Q: The target is the conjugative transposon protein TraK from Bacteroidaceae.

Target sequence: MVTGFALWKSYSFAEAQRQKIYVLDNGKSLMLALSQDVRQNRPVEAREHVRRFHELFFTLSPDKSAIEGNIKRSLLLADKSAFNYYKDLSEKGYYNRIISGNINQMIEIDSLRCDFDKYPYSVRTFARQIILRESSVTERSLVTRCRLLDAVRSDNNPQGFIIEGFEITENKDLQTLKR

Starting minibinder: NDEFEEEAEFMFEFMVNYFQVKREAGEDEEELEEDEEYFKELMLFQVDDIDEDFVIEFVEKAASQ

In silico complex, binder last:
């Protein structure tokens, strides 16, 4: 226990990451750099970050380790709001029903609408869930909203955002077709 | 234990960045404390068979950066 932590040469790595974070924020220099980038790149990057979150969080196959892998990666793009939603679904048996029912859940994102006029930035996502069962296919609407906070870019967060305030605002059956 | 070290480095970097962003966004001490509890729970979820006492110290160290 102590040995692994005491050999933490990663502590010098963590020190390097802290320096990057501290240099990015006493406010004005970061805001100026982001202002120059936002006109060219930030809306695309925001859509990619939010798209990746939705694809990971809402793509579920009937395999426990596959579900957990997707969820684990999605949660590192967001704050506690996503984790709380996952826990609520888990406590209600949602993922167990995916597994036991041999269900595949997929997502198709139709559009993402970003508003960069205010900070934190806001995003609305318009998508459809496809729920494939043995005897039927259900298409559901999925509309979500969230805010985006600027964060340090890294190999683990290449777009440099954190999703906060994730909320589903619409999720209803559109149609079910028999197979 | 190279997988453990890689996971720990990744999670530490994530938490430090997260806490920095949240402090600058104006979260008060109560909200930051809730974020610490969130990360303790998240680490137990993210990393299999991790020691809970280690997680507590690890998260508190990241939050104090």

A: Every structure and binding outcome discussed here comes from computational prediction, not from measurement.

Q: What does E24K do? E24, in the binder's first helix, has no steady contact with the target.

A: Predicted binding is about the same, so the starting design remains the reference, the best design so far. K24 finds no partner either, which probably explains why reversing the charge is tolerated, although binder K22 loses its salt bridge to target D79.

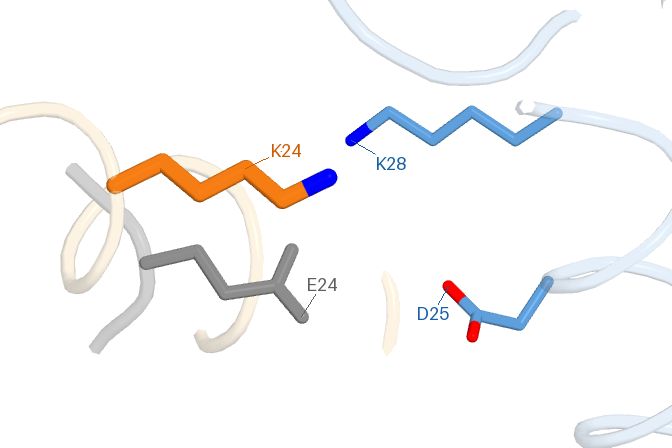
E24K with target D25 and K28, showing the old side chain in gray, the new one in orange and target residues in blue. Each close-up shows one of several predicted models, with close polar atoms joined by dashes; the text counts only contacts that most of the models share.

Q: What about Y38I? This tyrosine in the second helix lies against target D79, K80 and F83.

A: The variant is much less likely to bind, by the model, and has no reliable placement on the target. A short, branched isoleucine probably cannot cover the surface that the broad aromatic ring does.

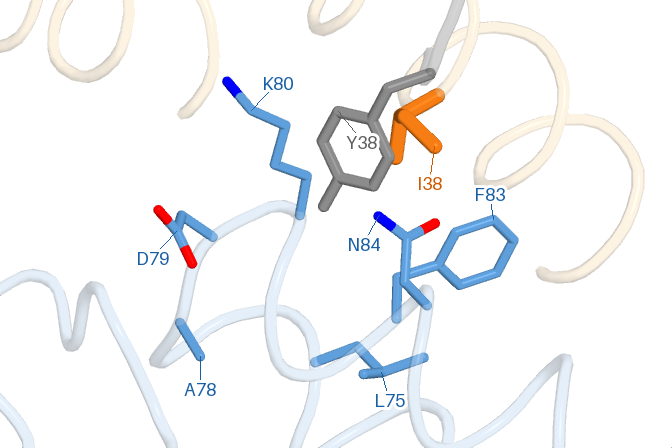
Y38I with target L75, A78, D79, K80, F83 and N84.

Q: And Y38E+F45E+F54V? Besides that tyrosine, this changes binder F45, nestled among target I71, K72, L75, F83 and Y86, and binder F54, which has no steady contact.

A: These swaps are predicted to destabilize the complex greatly, and no convincing bound arrangement emerges. Putting charged glutamates in place of two interface rings plausibly strips away nonpolar packing, though the blame cannot be divided among the swaps.

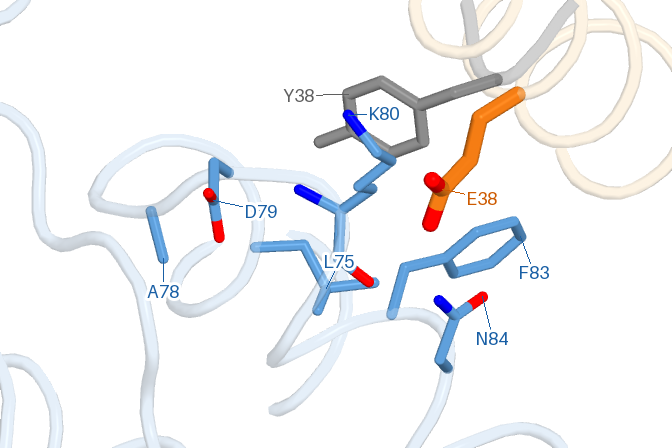
Y38E, with the variant laid onto the earlier design's pose, beside target L75, D79, K80 and F83.

Q: How does E5Y+N17W+Y18V fare? In the binder's first helix, E5 has no steady partner, N17 touches target V152 and hydrogen-bonds to its backbone, and Y18 rests on target D79 and I162.

A: It is predicted to bind far more weakly. The binder docks differently, and none of the new side chains holds a target contact. Losing the hydrogen bond and the tyrosine's packing together may unseat this helix.

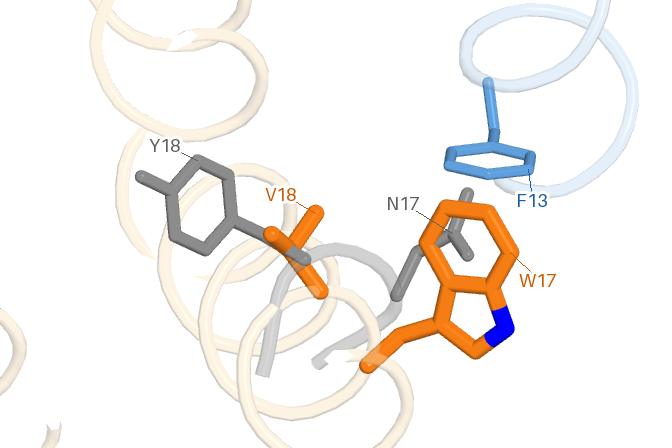
N17W and Y18V with target F13, the old binder laid onto the new pose.

Q: What happens with E24N+F45D+D48K? Binder E24 has no steady contact, F45 fills the patch around target L75 and F83, and binder D48, in a loop, forms a salt bridge with target K72.

A: The combination is expected to reduce affinity sharply. The binder shifts, and its D45 pairs with target K87 while its N24 and K48 lack partners. Binder E41 loses target K87, binder Q46 loses its hydrogen bond to the target K72 backbone, and binder E27 approaches the like-charged target E164. A new salt bridge apparently cannot make up for the lost ring and polar contacts.

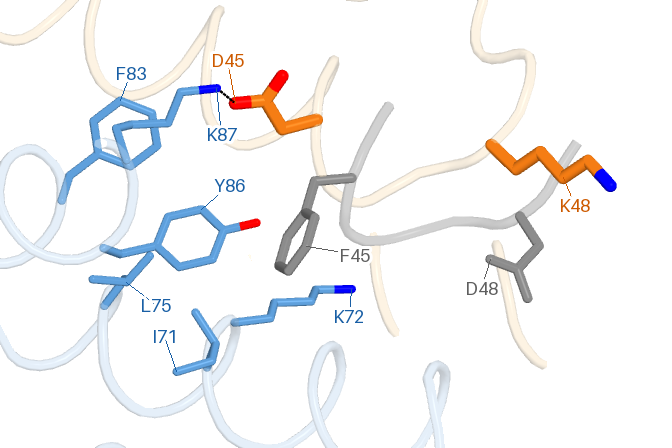
F45D and D48K with target I71, K72, L75, F83, Y86 and K87.

Q: What of N17I+K22H+F45W? Binder N17 and F45 make the contacts already described, and binder K22 forms salt bridges with target D79 and E164 while touching target L149.

A: By the model, binding becomes much less likely. The binder takes a different pose, with I17 against target L76, H22 against target D79 and I162, and its W45 without a steady contact. Tryptophan may be too large for the phenylalanine's site, and a mostly neutral histidine is a poor stand-in for lysine, but neither effect is isolated.

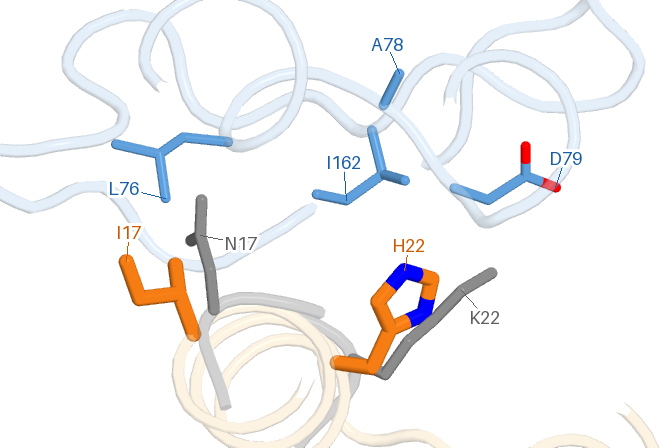
K22H and N17I with target L76, A78, D79 and I162, the old binder laid onto the new pose.

Q: And E13Q+D35Y+Y38E? Binder E13 grazes target Q17 and S154, binder D35 pairs with target K80, and binder Y38 covers target D79, K80 and F83.

A: This set is expected to hurt badly, leaving no dependable pose. Every variant lacking Y38 so far ends this way, which points to the missing ring. A glutamate there might also repel target D79.

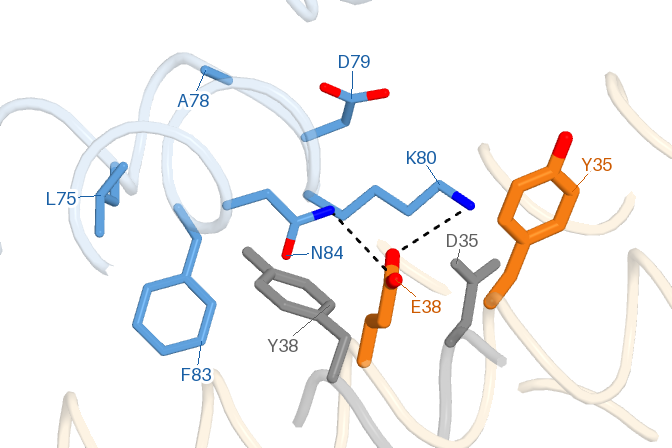
Y38E and D35Y with target L75, A78, D79, K80, F83 and N84.

Q: What does N17E+E27Y+L42Y do? Binder N17 holds target V152, the binder's loop residue E27 has no steady contact, and its L42 sits against target L75 and F83.

A: Much weaker binding is predicted. Binder E17 keeps the backbone hydrogen bond and also touches target A151, binder Y27 reaches target L149 and E164, and binder Y42 meets target L75, L76 and the K72 backbone. But the binder shifts: its M11, K22 and F45 lose target L76, E164 and I71, respectively, and its K22 nears the positive target K80. The new contacts seem to come at the expense of better ones.

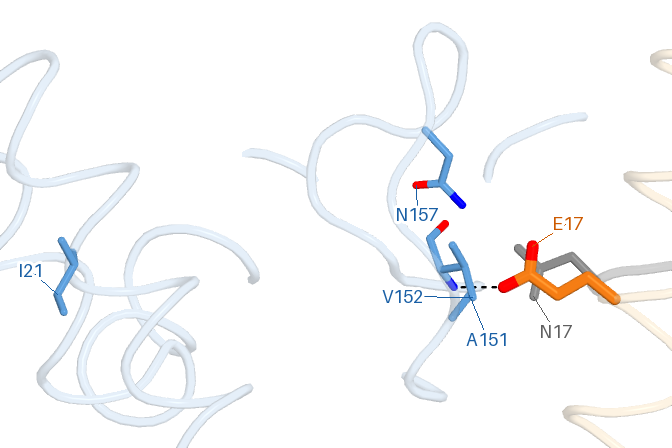
N17E with target I21, A151, V152 and N157.

Q: How about F10M? This phenylalanine in the binder's first helix leans on target N156.

A: The variant is predicted to bind more tightly and becomes the reference. M10 keeps target N156 and also reaches target L76, perhaps because flexible methionine fits where a rigid ring cannot. This comes despite binder K22 and E41 losing their packing against target L149 and K87, respectively.

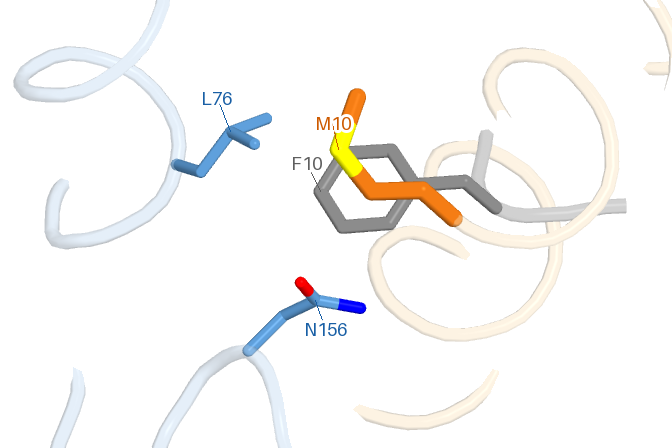
F10M with target L76 and N156.

Q: With M10 carried forward, what does F54R do? F54, in the binder's third helix, has no lasting target contact.

A: Expected affinity hardly changes, and the swap is not kept. The pose shifts, but R54 does not engage the target either, suggesting that this position contributes little to the interface.

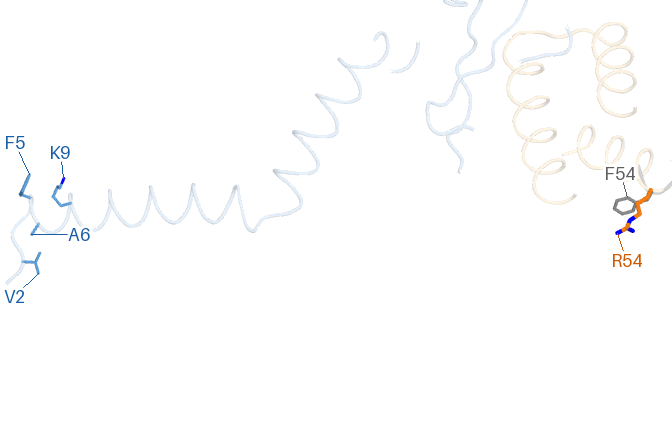
F54R with target V2, F5, A6 and K9.

Q: And N1S+V21A+F39L? Binder N1 and F39 have no steady partners, while binder V21 touches target L149, A151 and I162.

A: Together these are predicted to stabilize the complex, and all three join M10 in the new reference. Binder S1 and L39 make no steady contact, and A21 touches only target A151. Binder K22 and A25 now settle against target L149, and binder E41 regains its packing with target K87, while binder D35 loses target K80 and binder L42 loses target F83. The smaller alanine may let the first helix sit closer, but no variant tests it alone.

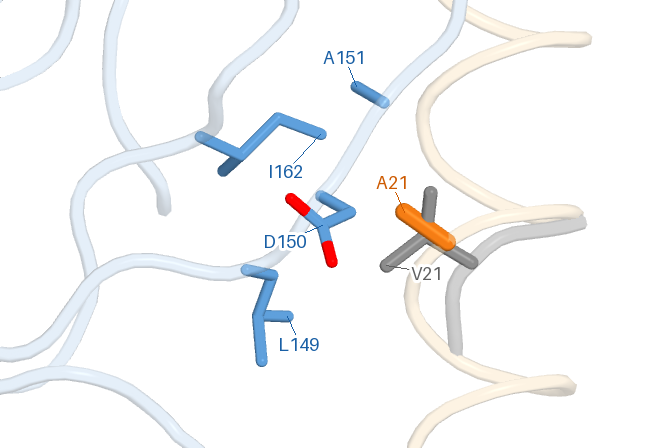
V21A with target L149, D150, A151 and I162.

Q: What about N17Y? In this reference, binder N17 simply rests against target V152.

A: That swap is expected to reduce affinity and is dropped. Y17 still touches target V152, and binder A21 gains target L149. Target K80 trades its salt bridge with binder E34 for one with binder D35, and ends up near the like-charged binder K22. The bulky ring may nudge the interface into a less favorable arrangement of charges.

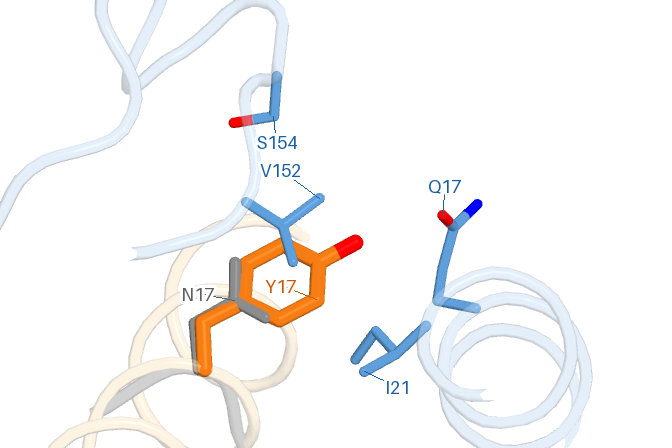
N17Y with target Q17, I21, V152 and S154, the old binder laid onto the new pose.

Q: How does E13A+D28T+K61E compare? Binder E13 only brushes target S154, and binder D28 and K61 have no steady contacts.

A: It is about as likely to bind as the reference, by the model, so the reference stands. The pose shifts, and binder E61 lies against target F5 and K9, forming a salt bridge with the lysine. Binder A13 and T28 have no partners. The contacts do not explain why the added bridge brings no gain.

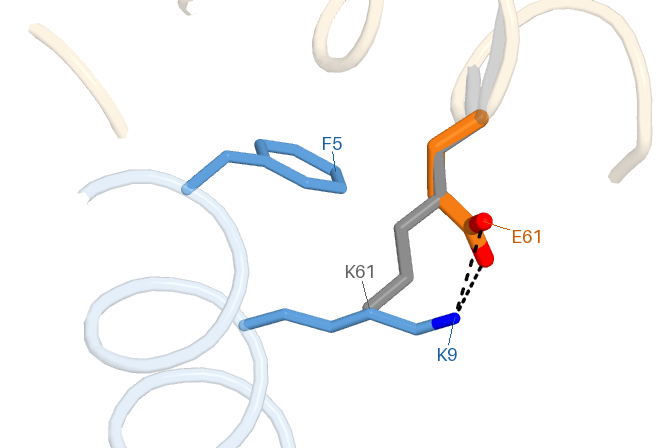
K61E with target F5 and K9, the old binder laid onto the new pose.

Q: What happens with A21E+K22V+Q46D? Binder A21 touches target A151, binder K22 engages target D79, E164 and L149, and binder Q46 lies against and hydrogen-bonds with target K72.

A: A large loss of affinity is expected, and the binder has no trustworthy placement. Removing a positive charge and adding a negative one near the acidic target D79 and E164 is a plausible cause. The shorter aspartate may also miss the target K72 backbone.

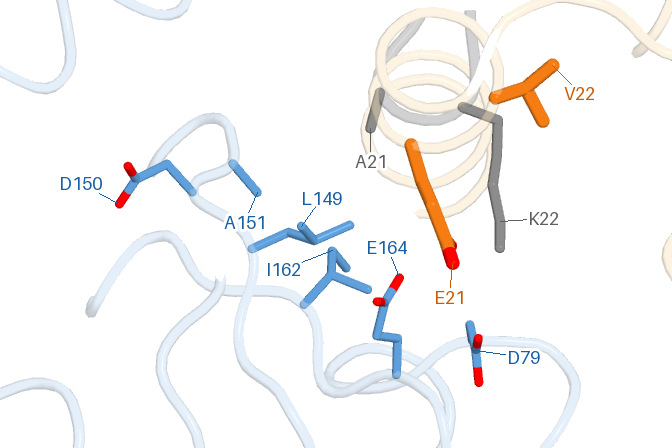
A21E and K22V with target D79, L149, D150, A151, I162 and E164.

Q: And F14K+Q20Y+Q46N? Binder F14 presses on target L76, binder Q20 skims target V152, and binder Q46 holds target K72.

A: The model makes this variant far less likely to bind, with no clear docking position. Lysine would bring a charge to a nonpolar contact, and asparagine has less reach than glutamine. Either could matter, as could the added tyrosine.

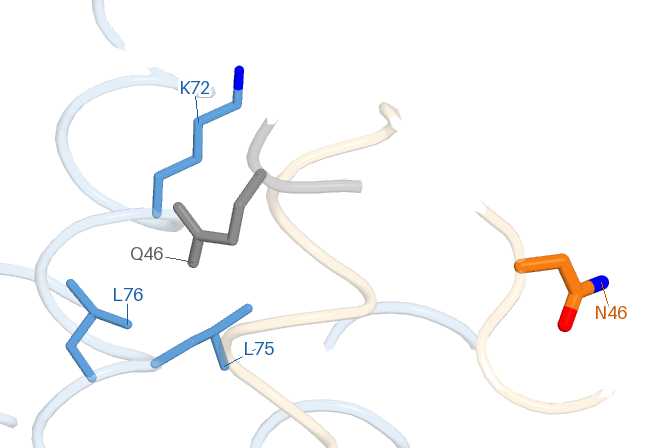
Q46N, with the variant laid onto the earlier design's pose, beside target K72, L75 and L76.

Q: What does N17S do at the binder's contact with target V152?

A: It is expected neither to help nor to hurt, so N17 stays. S17 hydrogen-bonds to the target V152 backbone. Set beside N17Y, this suggests that a small polar side chain suits the site better than a large ring.

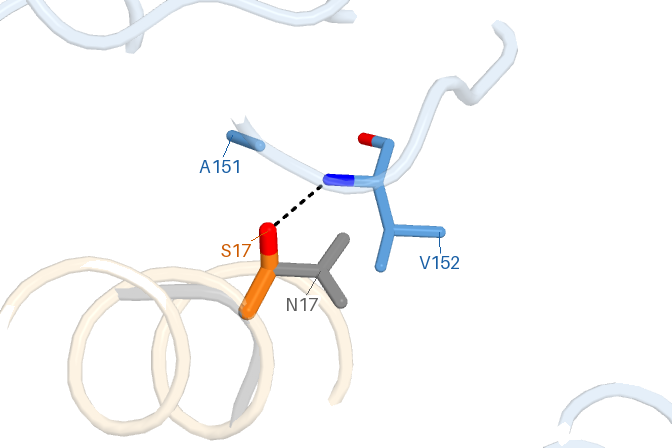
N17S with target A151 and V152, the old binder laid onto the new pose.

Q: How about E41W? Binder E41 lies against target F83 and K87 and forms a salt bridge with the latter.

A: The complex is predicted to be about as stable as before, and the reference is unchanged. W41 touches only target F83, and target K80 switches from binder E34 to binder D35. Aromatic packing may offset the lost bridge, or that bridge may be worth little.

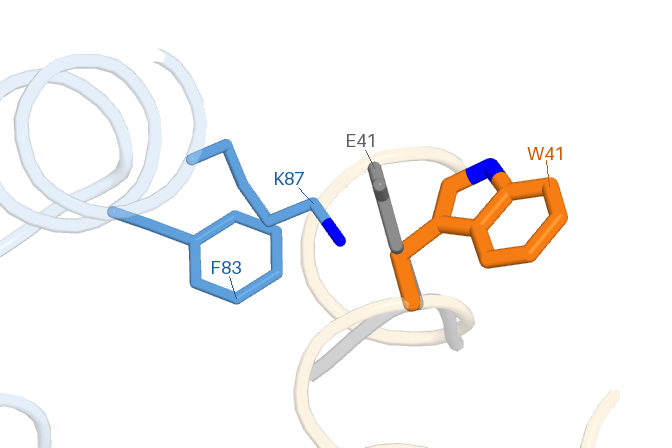
E41W with target F83 and K87.

Q: And E13M, where the binder's glutamate makes glancing contact with target S154?

A: Predicted affinity stays about level, and the swap is not adopted. M13 has no steady target contact, which fits a position at the margin of the interface.

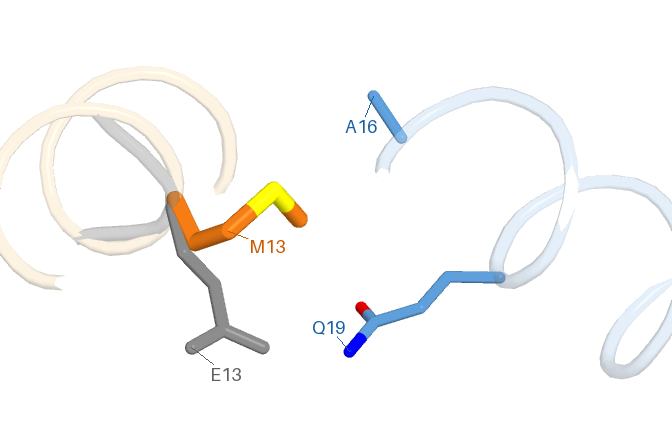
E13M with target A16 and Q19, the old binder laid onto the new pose.

Q: Which design comes out best overall?

A: It is the one carrying N1S+F10M+V21A+F39L. It is predicted to bind much more tightly than the start, and its interface is modelled with confidence.

Final sequence: SDEFEEEAEMMFEFMVNYFQAKREAGEDEEELEEDEEYLKELMLFQVDDIDEDFVIEFVEKAASQ

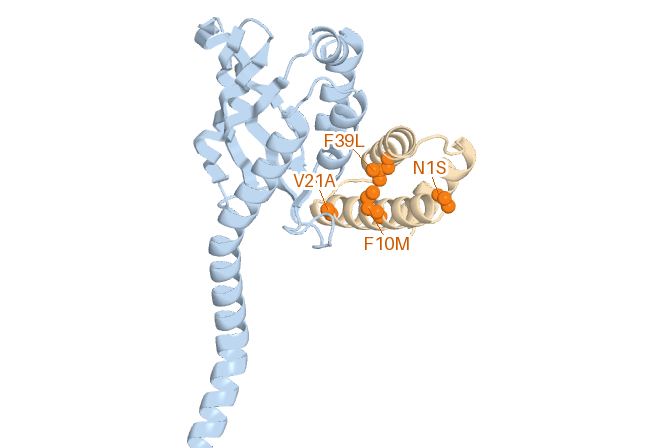
The whole final complex, with the target in pale blue, the binder in pale orange and side chains that differ from the start as orange spheres.

Q: What does this target want from a binder?

A: The predictions favor aromatic anchors on the binder's second helix: Y38 over target D79, K80 and F83, and F45 among target I71, L75, F83 and Y86, with binder L42 alongside. A single swap supports Y38, whereas the case for F45 rests on combined swaps.

On the binder's first helix, they favor flexible, nonpolar M10 joining M11 and F14 around target L76, and a small polar residue at 17 facing target V152. The best design also has Y18 against target D79 and I162, and alanines at 21 and 25 beside target A151 and L149.

Around this core, its charges complement the target's: binder K22 meets target D79 and E164, and binder E34, E41 and D48 meet target K80, K87 and K72, though position 41 also accepts tryptophan. Binder Q46 adds hydrogen bonding to target K72.

The predictions argue against removing the anchor rings or placing a large ring at 17. Less directly, they disfavor putting charges into nonpolar contacts, replacing binder K22 or shortening binder Q46. Swaps at binder positions 13, 24 and 54 make little predicted difference on their own, and new contacts appear to offer no benefit when they displace established ones.